The starting design is a 125-residue nanobody (VHH) directed at the head-closure protein of an unclassified Caudoviricetes phage. As modelled, it does not sit on the target in any well-defined way.

Target sequence: MASKIIVFTGAVAAKDFISPRLPSFATRGIVSQTFFSDEAMKTAVYPTAGTVTYTGSEDGFNYGSLDDSAVDPKTGNYKRASWQLGAIAYIKATMAGITGATHFRIVIAVSD

Starting nanobody: QVQLQESGGGLVQPGGSLRLSCAASGFTFSNYAMSWVRQAPGEGREWVSYIFQGGSETYYADSVKGRFTIARDNVKNTLYLLMDSLKSDDTAVYYCAREKDGKYYYIDDFEKFVWGQGTQVTVSS

Co-folded model of the target and the binder:
Amino acid sequence: MASKIIVFTGAVAAKDFISPRLPSFATRGIVSQTFFSDEAMKTAVYPTAGTVTYTGSEDGFNYGSLDDSAVDPKTGNYKRASWQLGAIAYIKATMAGITGATHFRIVIAVSD
Amino acid sequence: QVQLQESGGGLVQPGGSLRLSCAASGFTFSNYAMSWVRQAPGEGREWVSYIFQGGSETYYADSVKGRFTIARDNVKNTLYLLMDSLKSDDTAVYYCAREKDGKYYYIDDFEKFVWGQGTQVTVSS
Repeated sequence: MASKIIVFTGAVAAKDFISPRLPSFATRGIVSQTFFSDEAMKTAVYPTAGTVTYTGSEDGFNYGSLDDSAVDPKTGNYKRASWQLGAIAYIKATMAGITGATHFRIVIAVSD
Repeated sequence: QVQLQESGGGLVQPGGSLRLSCAASGFTFSNYAMSWVRQAPGEGREWVSYIFQGGSETYYADSVKGRFTIARDNVKNTLYLLMDSLKSDDTAVYYCAREKDGKYYYIDDFEKFVWGQGTQVTVSS
């Protein structure tokens, strides 16, 4: 089984975070997200509001919904969602309105 | 100046155990995820393991799962790799590596990491 793990980290922001091009074997994905109250990402917290939305693209320009039951930031620390990626070559995380946390880490594992 | 100094390597028989250490200085150790990477003679580098800042979330290459354990002590600024059930294929120079700050990366994309000098592990009968 082939696999790769992608990490996004940083300050919470109302913006998109786009993966590098996924390897060609990537037909399934698992995501976890964690929010923190500090820049060093030592103290995990649950945000009090906001969303993270995951979309996928075959070409890097046109993004559509992944089959994701929404990972709620308020309850979704260390939570996972799983995806069938098919021909998806890019994954985008869109973060909006996050309060009660200052920093984040998103981990995406893709596999065949 | 960022410094990573590995130690604890040596010669061991197959089935044996070793504990590698990596002393970190020149940066706030607890702010960075850390990795072990190895390079066997005549081969490219292979990612081994990865640990996030808090120490509770870890990842392993398939070739070492169940045999190796990564750990960190953020008080002593030290990264560890506990290696059990060692095999001849584990013979390599083992490097401690610190992640670079970035917006995204593959955890096995170690060319972007800051590297230690390495410690030799030799598994032979």

Every structure and every change in binding described here is a prediction, not a measurement. Residues are numbered sequentially along each chain, without an antibody numbering scheme. Each candidate makes one swap in the baseline, the best design so far, and is compared with it.

## Candidate 1: Y104M

With Y104M in CDR3, the binder's predicted hold on the target tightens greatly. The Tyr104 design has no reliable placement, whereas Met104 settles against the target's Ile6, Phe8, Phe17, Ile18 and Ser19. This patch is mostly nonpolar, which plausibly suits a flexible, hydrophobic side chain, though the contacts don't reveal why tyrosine does so poorly. This candidate becomes the baseline.

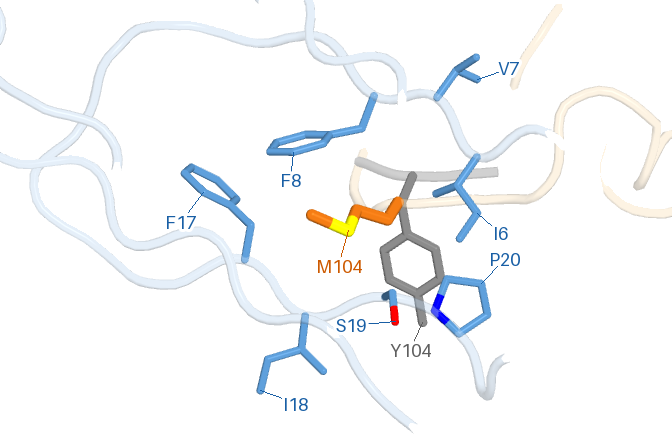
Y104M, with the old side chain in gray, the new one in orange, and target residues including Ile6, Phe8, Phe17 and Ile18 in blue. Dashes in these pictures mark polar contacts in a single prediction; a bond that most other predictions lack is treated as absent in the text.

## Candidate 2: N31D

Were the binder to take on N31D in CDR1, the expected result would be a large loss of binding. Asn31 rests against target Glu39 and hydrogen-bonds to it, but with Asp31 the complex can no longer be placed with confidence. The likely trouble is that a hydrogen-bond donor gives way to a negative charge beside another carboxylate. Asn31 stays.

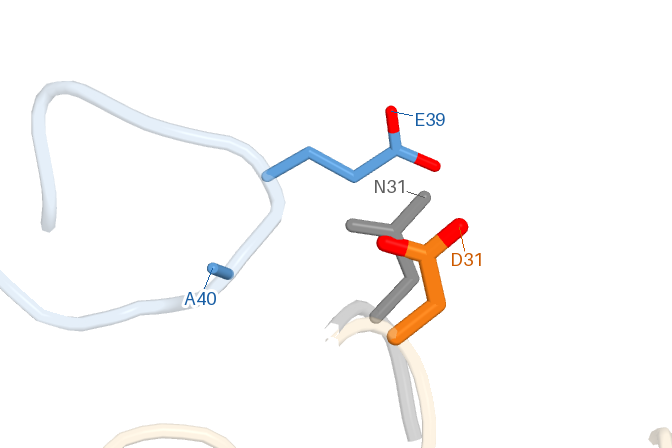
N31D, shown with target Glu39 and Ala40.

## Candidate 3: S56D

Per the model, S56D in CDR2 probably enhances recognition of the target. Ser56 only grazes target Arg105, while Asp56 forms a salt bridge with it. Here the added carboxylate meets a positive partner, which seems to turn a marginal contact into a useful one. Asp56 joins Met104 in the baseline.

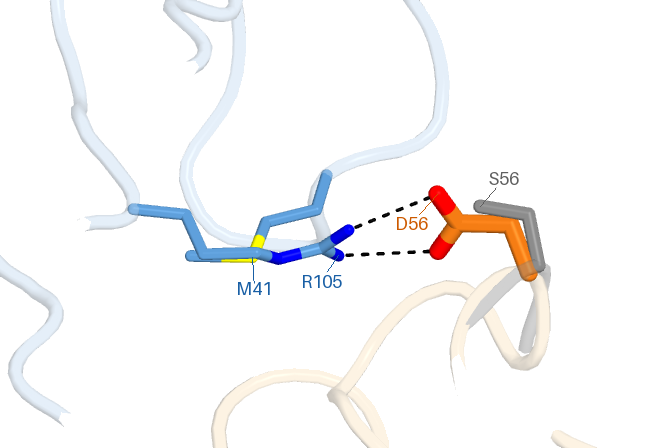
S56D, shown with target Met41 and Arg105.

## Candidate 4: F52Y

With F52Y in CDR2, the computed hold loosens sharply. Phe52 lies across target Val7, Thr9, Arg105 and Val107, and of these Tyr52 keeps only Arg105. The binder's Gln53 also leaves target Ala40, and its Glu57 loses a salt bridge to Arg105. There appears to be no good place for the added hydroxyl on this partly hydrophobic surface. Phe52 is retained.

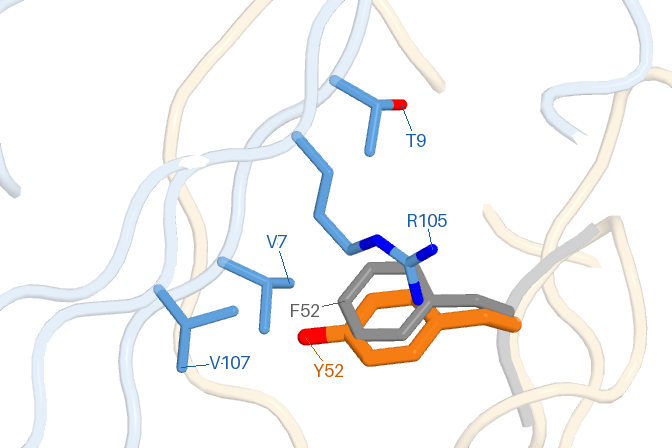
F52Y among target Val7, Thr9, Arg105 and Val107.

## Candidate 5: D56Y

Taking on D56Y in CDR2 would bring a large predicted loss of binding. The salt bridge from Asp56 to target Arg105 disappears, and Tyr56 finds no lasting partner. Over in CDR1, Asn31 also loses touch with target Glu39. A bulky neutral ring is apparently no substitute for the charge, and the baseline keeps Asp56.

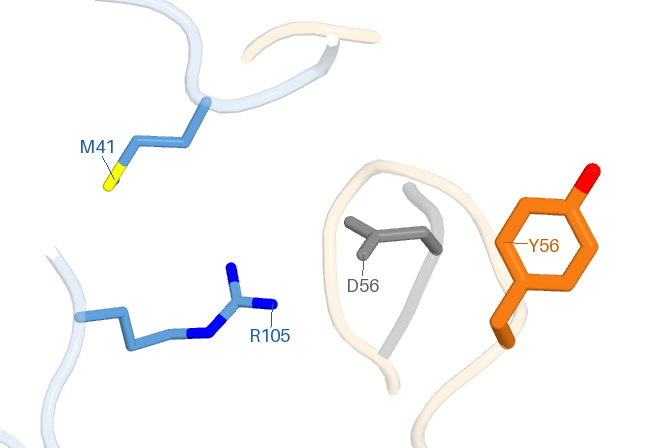
D56Y, shown with target Met41 and Arg105.

## Candidate 6: G102Y

The model suggests that G102Y in CDR3 probably improves recognition. Gly102 brushes target Phe8 and Thr9, yet Tyr102 makes no persistent contact at all. The changes lie elsewhere: the binder's Lys103 gains a main-chain hydrogen bond with the backbone of target Thr9, while its Gln53 gives up a hydrogen bond to that threonine. Replacing a flexible glycine may steady the loop in a shape that pairs with the target strand. Tyr102 is carried forward.

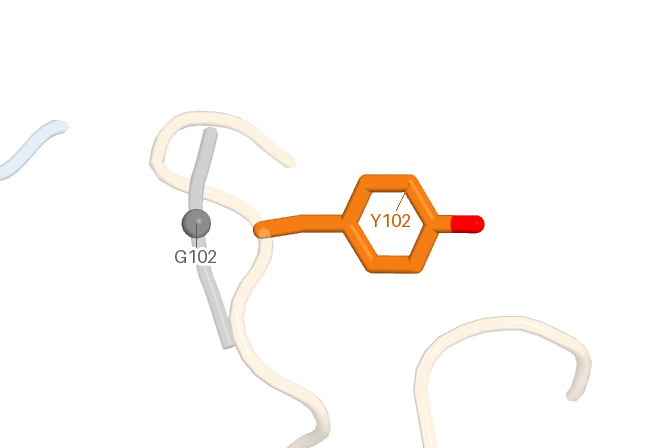
G102Y, with the old binder laid onto the new pose and no target residue near enough to draw.

## Candidate 7: Y106E

With Y106E in CDR3, the modelled hold loosens. Tyr106 nestles among target Lys4, Ile6, Pro20 and Pro23 and hydrogen-bonds to the backbone of Arg21. Glu106 keeps Lys4 and Pro20 and adds a salt bridge to the lysine, but gives up the rest. Other contacts shift too, with binder Trp47 meeting target Ile5 and binder Tyr50 leaving target Val7. The new charge pair seems not to repay the loss of the ring and its hydroxyl, so Tyr106 stays.

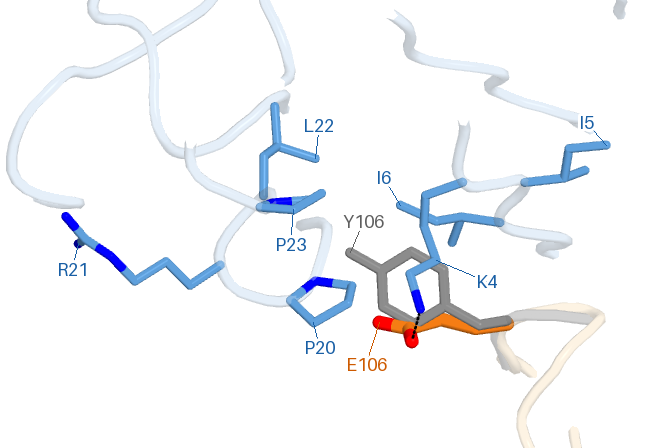
Y106E, with target Lys4 to Ile6 and Pro20 to Pro23.

## Candidate 8: Y102P

Were the binder to adopt Y102P in CDR3, predicted binding would fall steeply. Pro102 touches target Thr9, where Tyr102 has no steady contact, but the backbone hydrogen bond between binder Lys103 and Thr9 is lost. Proline restricts the main chain, perhaps to a shape that cannot pair here. Taken with the glycine result, this suggests that position 102 acts through its neighbour's backbone. The baseline keeps Tyr102.

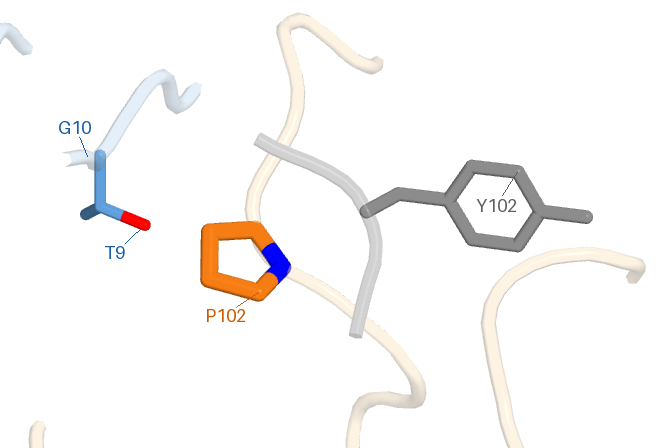
Y102P near target Thr9 and Gly10, with the old binder laid onto the new pose.

## Candidate 9: Y105M

Per the model, Y105M in CDR3 probably impairs recognition severely. Tyr105 both pairs with the backbone of target Val7 and leans against that residue, whereas Met105 preserves only the backbone hydrogen bond. Binder Tyr50 comes off Val7 as well, and new contacts with target Ile5 and Ser32 do not compensate. Covering Val7 appears to matter over and above the strand pairing. Tyr105 remains.

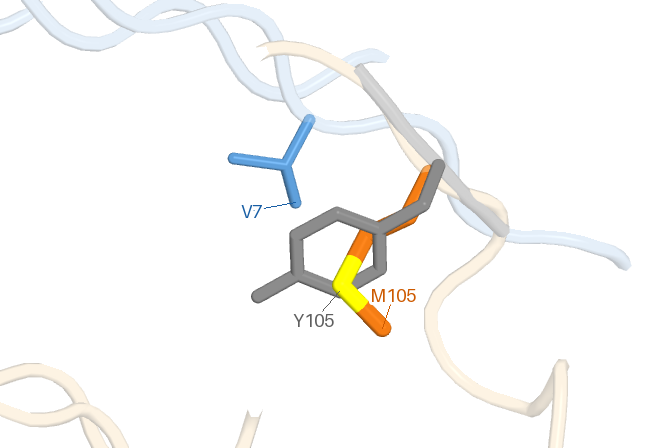
Y105M beside target Val7.

## Candidate 10: E57M

With E57M in CDR2, the predicted grip weakens greatly. Glu57 lies along target Arg105 and forms a salt bridge with it, while Met57 merely skims target Ser32 and Thr34. The bridge from binder Asp56 to Arg105 goes too, and the binder's Phe52 and Tyr59 lose target Val7 and Ile5 respectively. Although binder Gln53 picks up a hydrogen bond to Arg105, the glutamate seems important for seating the whole loop, and it is kept.

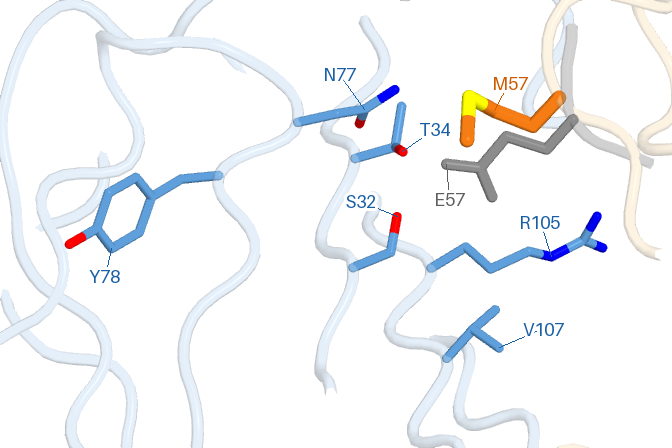
E57M, with target residues including Ser32, Thr34, Arg105 and Val107.

## Candidate 11: E99P

Were the binder to take on E99P in CDR3, essentially no change in binding would be expected. Neither Glu99 nor Pro99 holds a steady contact with the target. Elsewhere, contacts appear at target Ala40 and Ile5, while binder Tyr50 leaves target Val7 and binder Tyr106 leaves target Pro23. These shifts may roughly cancel, and the baseline stays as it is.

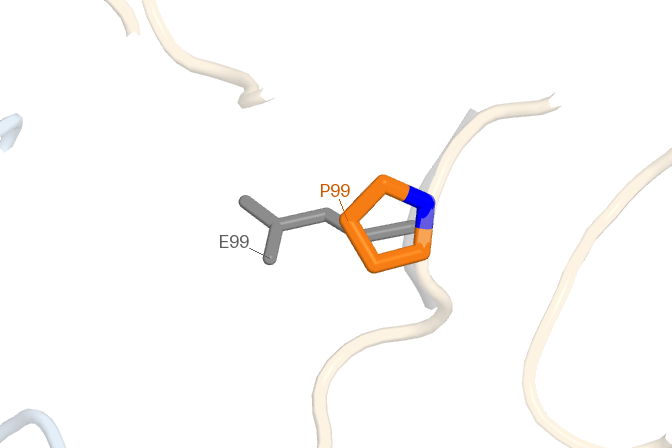
E99P, with no target residue close enough to be drawn.

## Candidate 12: M104W

According to the model, M104W in CDR3 probably leaves recognition intact. In the current baseline, Met104 contacts target Phe8, Ile18 and Ser19. Trp104 keeps these, extends to Ile6, Phe17 and Pro20, and hydrogen-bonds to the backbone of Ile18, yet the broader footprint brings no clear advantage. Since the patch accepts a large ring, bulk alone is unlikely to explain the poor showing of tyrosine. Met104 stays.

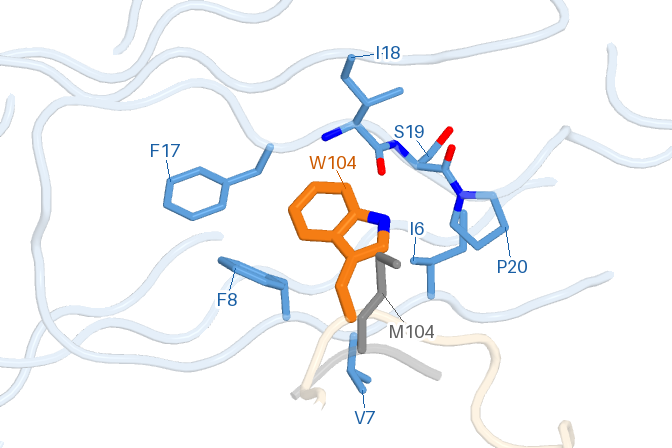
M104W, with target Ile6 to Phe8 and Phe17 to Pro20.

## Candidate 13: Q53K

With Q53K in CDR2, the computed hold is about the same. Gln53 rests on target Met41, and Lys53 keeps that contact while adding Ala40 and a hydrogen bond to the backbone of Glu39. The cost of ordering and partly desolvating a lysine may offset what it gains on this target loop. The swap is not carried forward.

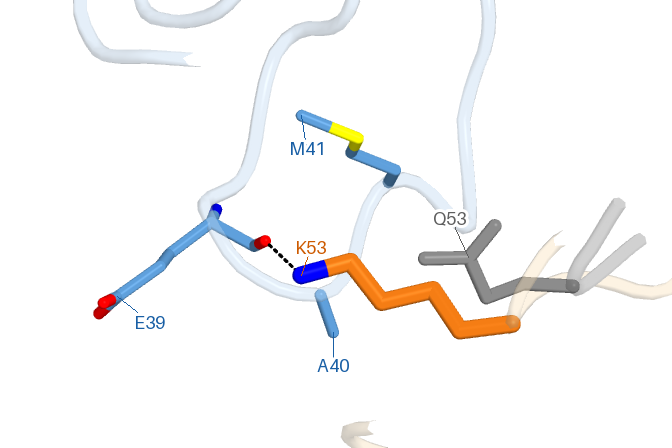
Q53K, shown with target Glu39, Ala40 and Met41.

## Candidate 14: F52E

Adopting F52E in CDR2 would cause a large loss of predicted binding. Phe52 covers target Val7, Arg105 and Val107, but the Glu52 design has no dependable arrangement on the target. An acid might look attractive near Arg105, yet it would also put a charge against the valines. As with tyrosine at this position, added polarity seems unwelcome, and Phe52 stays.

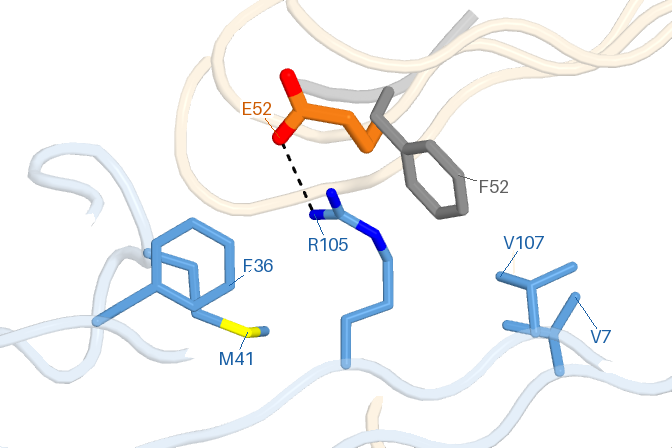
F52E, with target Val7, Phe36, Met41, Arg105 and Val107.

## Candidate 15: Y50F

Per the model, Y50F in CDR2 probably impairs recognition. Tyr50 and Phe50 both sit against target Val7, so the contacts do not explain the difference. The swap removes only the hydroxyl, which suggests that this group contributes even without an evident partner on the target. Tyr50 is retained.

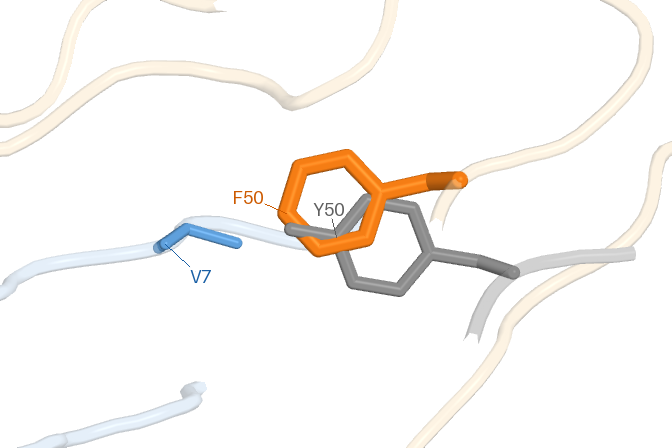
Y50F beside target Val7.

## Candidate 16: D108W

With D108W in CDR3, the modelled hold becomes much looser. Asp108 forms a salt bridge with target Lys4, whereas Trp108 makes no sustained contact. The pattern recalls D56Y: a small acid paired with a basic residue is traded for a large ring that apparently has nowhere to settle. The baseline keeps Asp108.

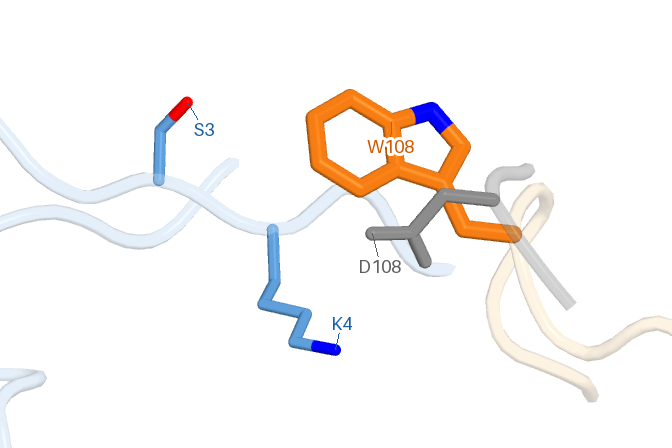
D108W, shown with target Ser3 and Lys4.

## Candidate 17: Y59N

Were the binder to take on Y59N in CDR2, the predicted result would be a loss of binding. Tyr59 spans target Ile5 and Val107, but Asn59 reaches only Ile5, and binder Tyr50 slips off target Val7. Asparagine is probably too short and polar to cover this hydrophobic face of the strands. Tyr59 stays.

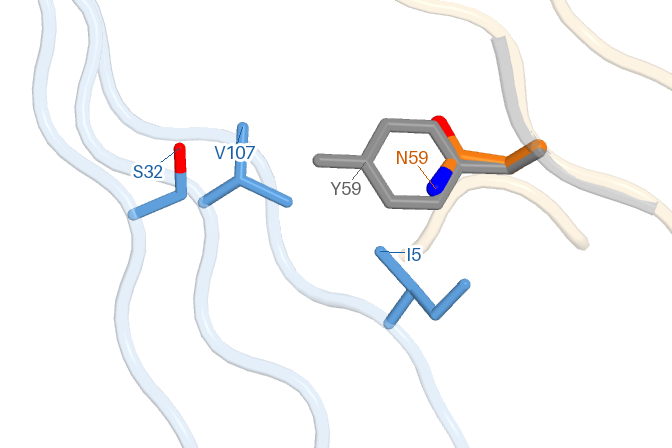
Y59N, with target Ile5, Ser32 and Val107.

## Candidate 18: Y106D

The model indicates that Y106D in CDR3 probably damages recognition badly. Tyr106 links the target strand at Lys4 and Ile6 with the loop from Pro20 to Pro23, and with Asp106 the binder's position becomes uncertain altogether. Aspartate fares worse than glutamate, perhaps because its shorter side chain can supply even less of the ring's nonpolar contact. The baseline is unchanged.

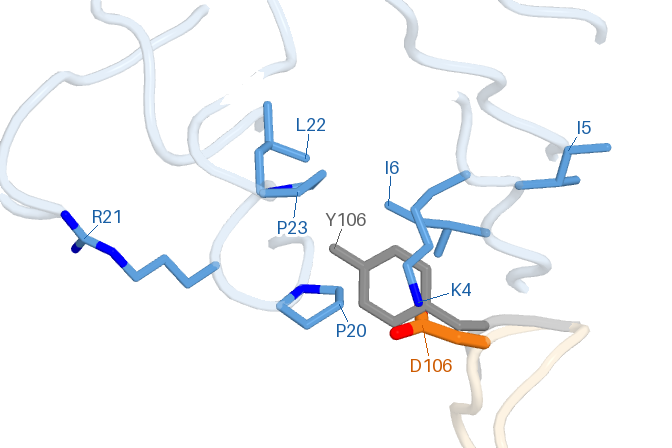
Y106D laid onto the earlier design's pose, with target Lys4 to Ile6 and Pro20 to Pro23.

## Candidate 19: Y106R

With Y106R in CDR3, the predicted hold loosens drastically. Where Tyr106 fits against the target's prolines and bonds to its Arg21 backbone, Arg106 yields no trustworthy complex. Repulsion from target Lys4 could contribute, but both acids also lose ground here, so the simpler inference is that the site prefers an uncharged aromatic side chain. Tyr106 is kept.

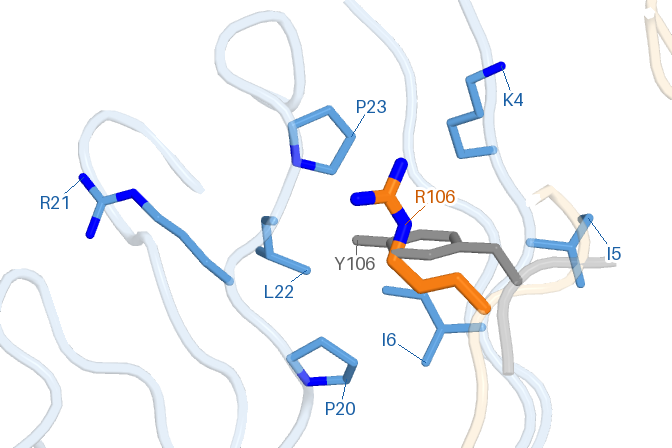
Y106R, with target residues including Lys4, Ile6, Pro20, Arg21 and Pro23.

## The best design and what the target favors

The top-ranked design is candidate 6, which carries Y104M, S56D and G102Y. It is predicted to bind far better than the start, and its interface is modelled with confidence.

Final nanobody: QVQLQESGGGLVQPGGSLRLSCAASGFTFSNYAMSWVRQAPGEGREWVSYIFQGGDETYYADSVKGRFTIARDNVKNTLYLLMDSLKSDDTAVYYCAREKDYKMYYIDDFEKFVWGQGTQVTVSS

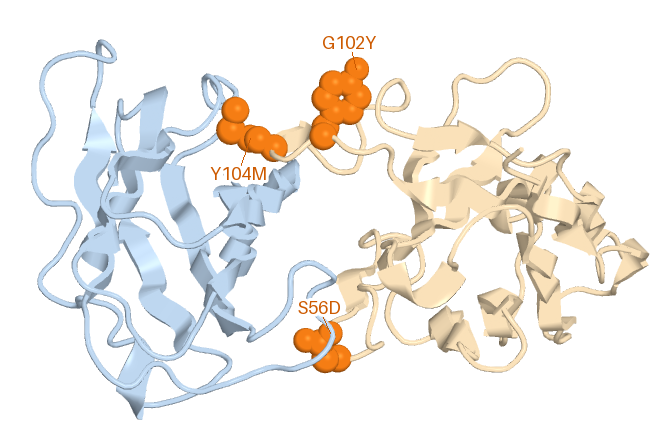
The whole final complex, with the target in pale blue, the binder in pale orange and the side chains that differ from the start as orange spheres.

The predictions favor a CDR3 that runs alongside a target strand, with the backbones of binder Lys103, Tyr105 and Ile107 hydrogen-bonded to target Thr9, Val7 and Ile5 respectively. Along that stretch, they favor methionine or tryptophan at 104 for the hydrophobic patch around target Phe8 and Ile18, tyrosine at 105 to cover target Val7, and tyrosine at 106 between the strand and the proline-bearing loop. Aspartate at 108 pairs with target Lys4. Tyrosine at 102 is preferred to glycine or proline, probably for its effect on loop shape.

In CDR2, the predictions favor the aromatic residues Tyr50, Phe52 and Tyr59 over the surface formed by target Ile5, Val7 and Val107, with the acids Asp56 and Glu57 engaging target Arg105. Binder positions 53 and 99 each tolerate the one swap tried.

The predictions argue against putting an acid at binder position 31 near target Glu39, adding polarity at 52, placing either charge at 106, or giving up the acids at 56, 57 and 108. Even a hydroxyl deserves care, since predicted binding suffers both when one is added to Phe52 and when one is removed from Tyr50.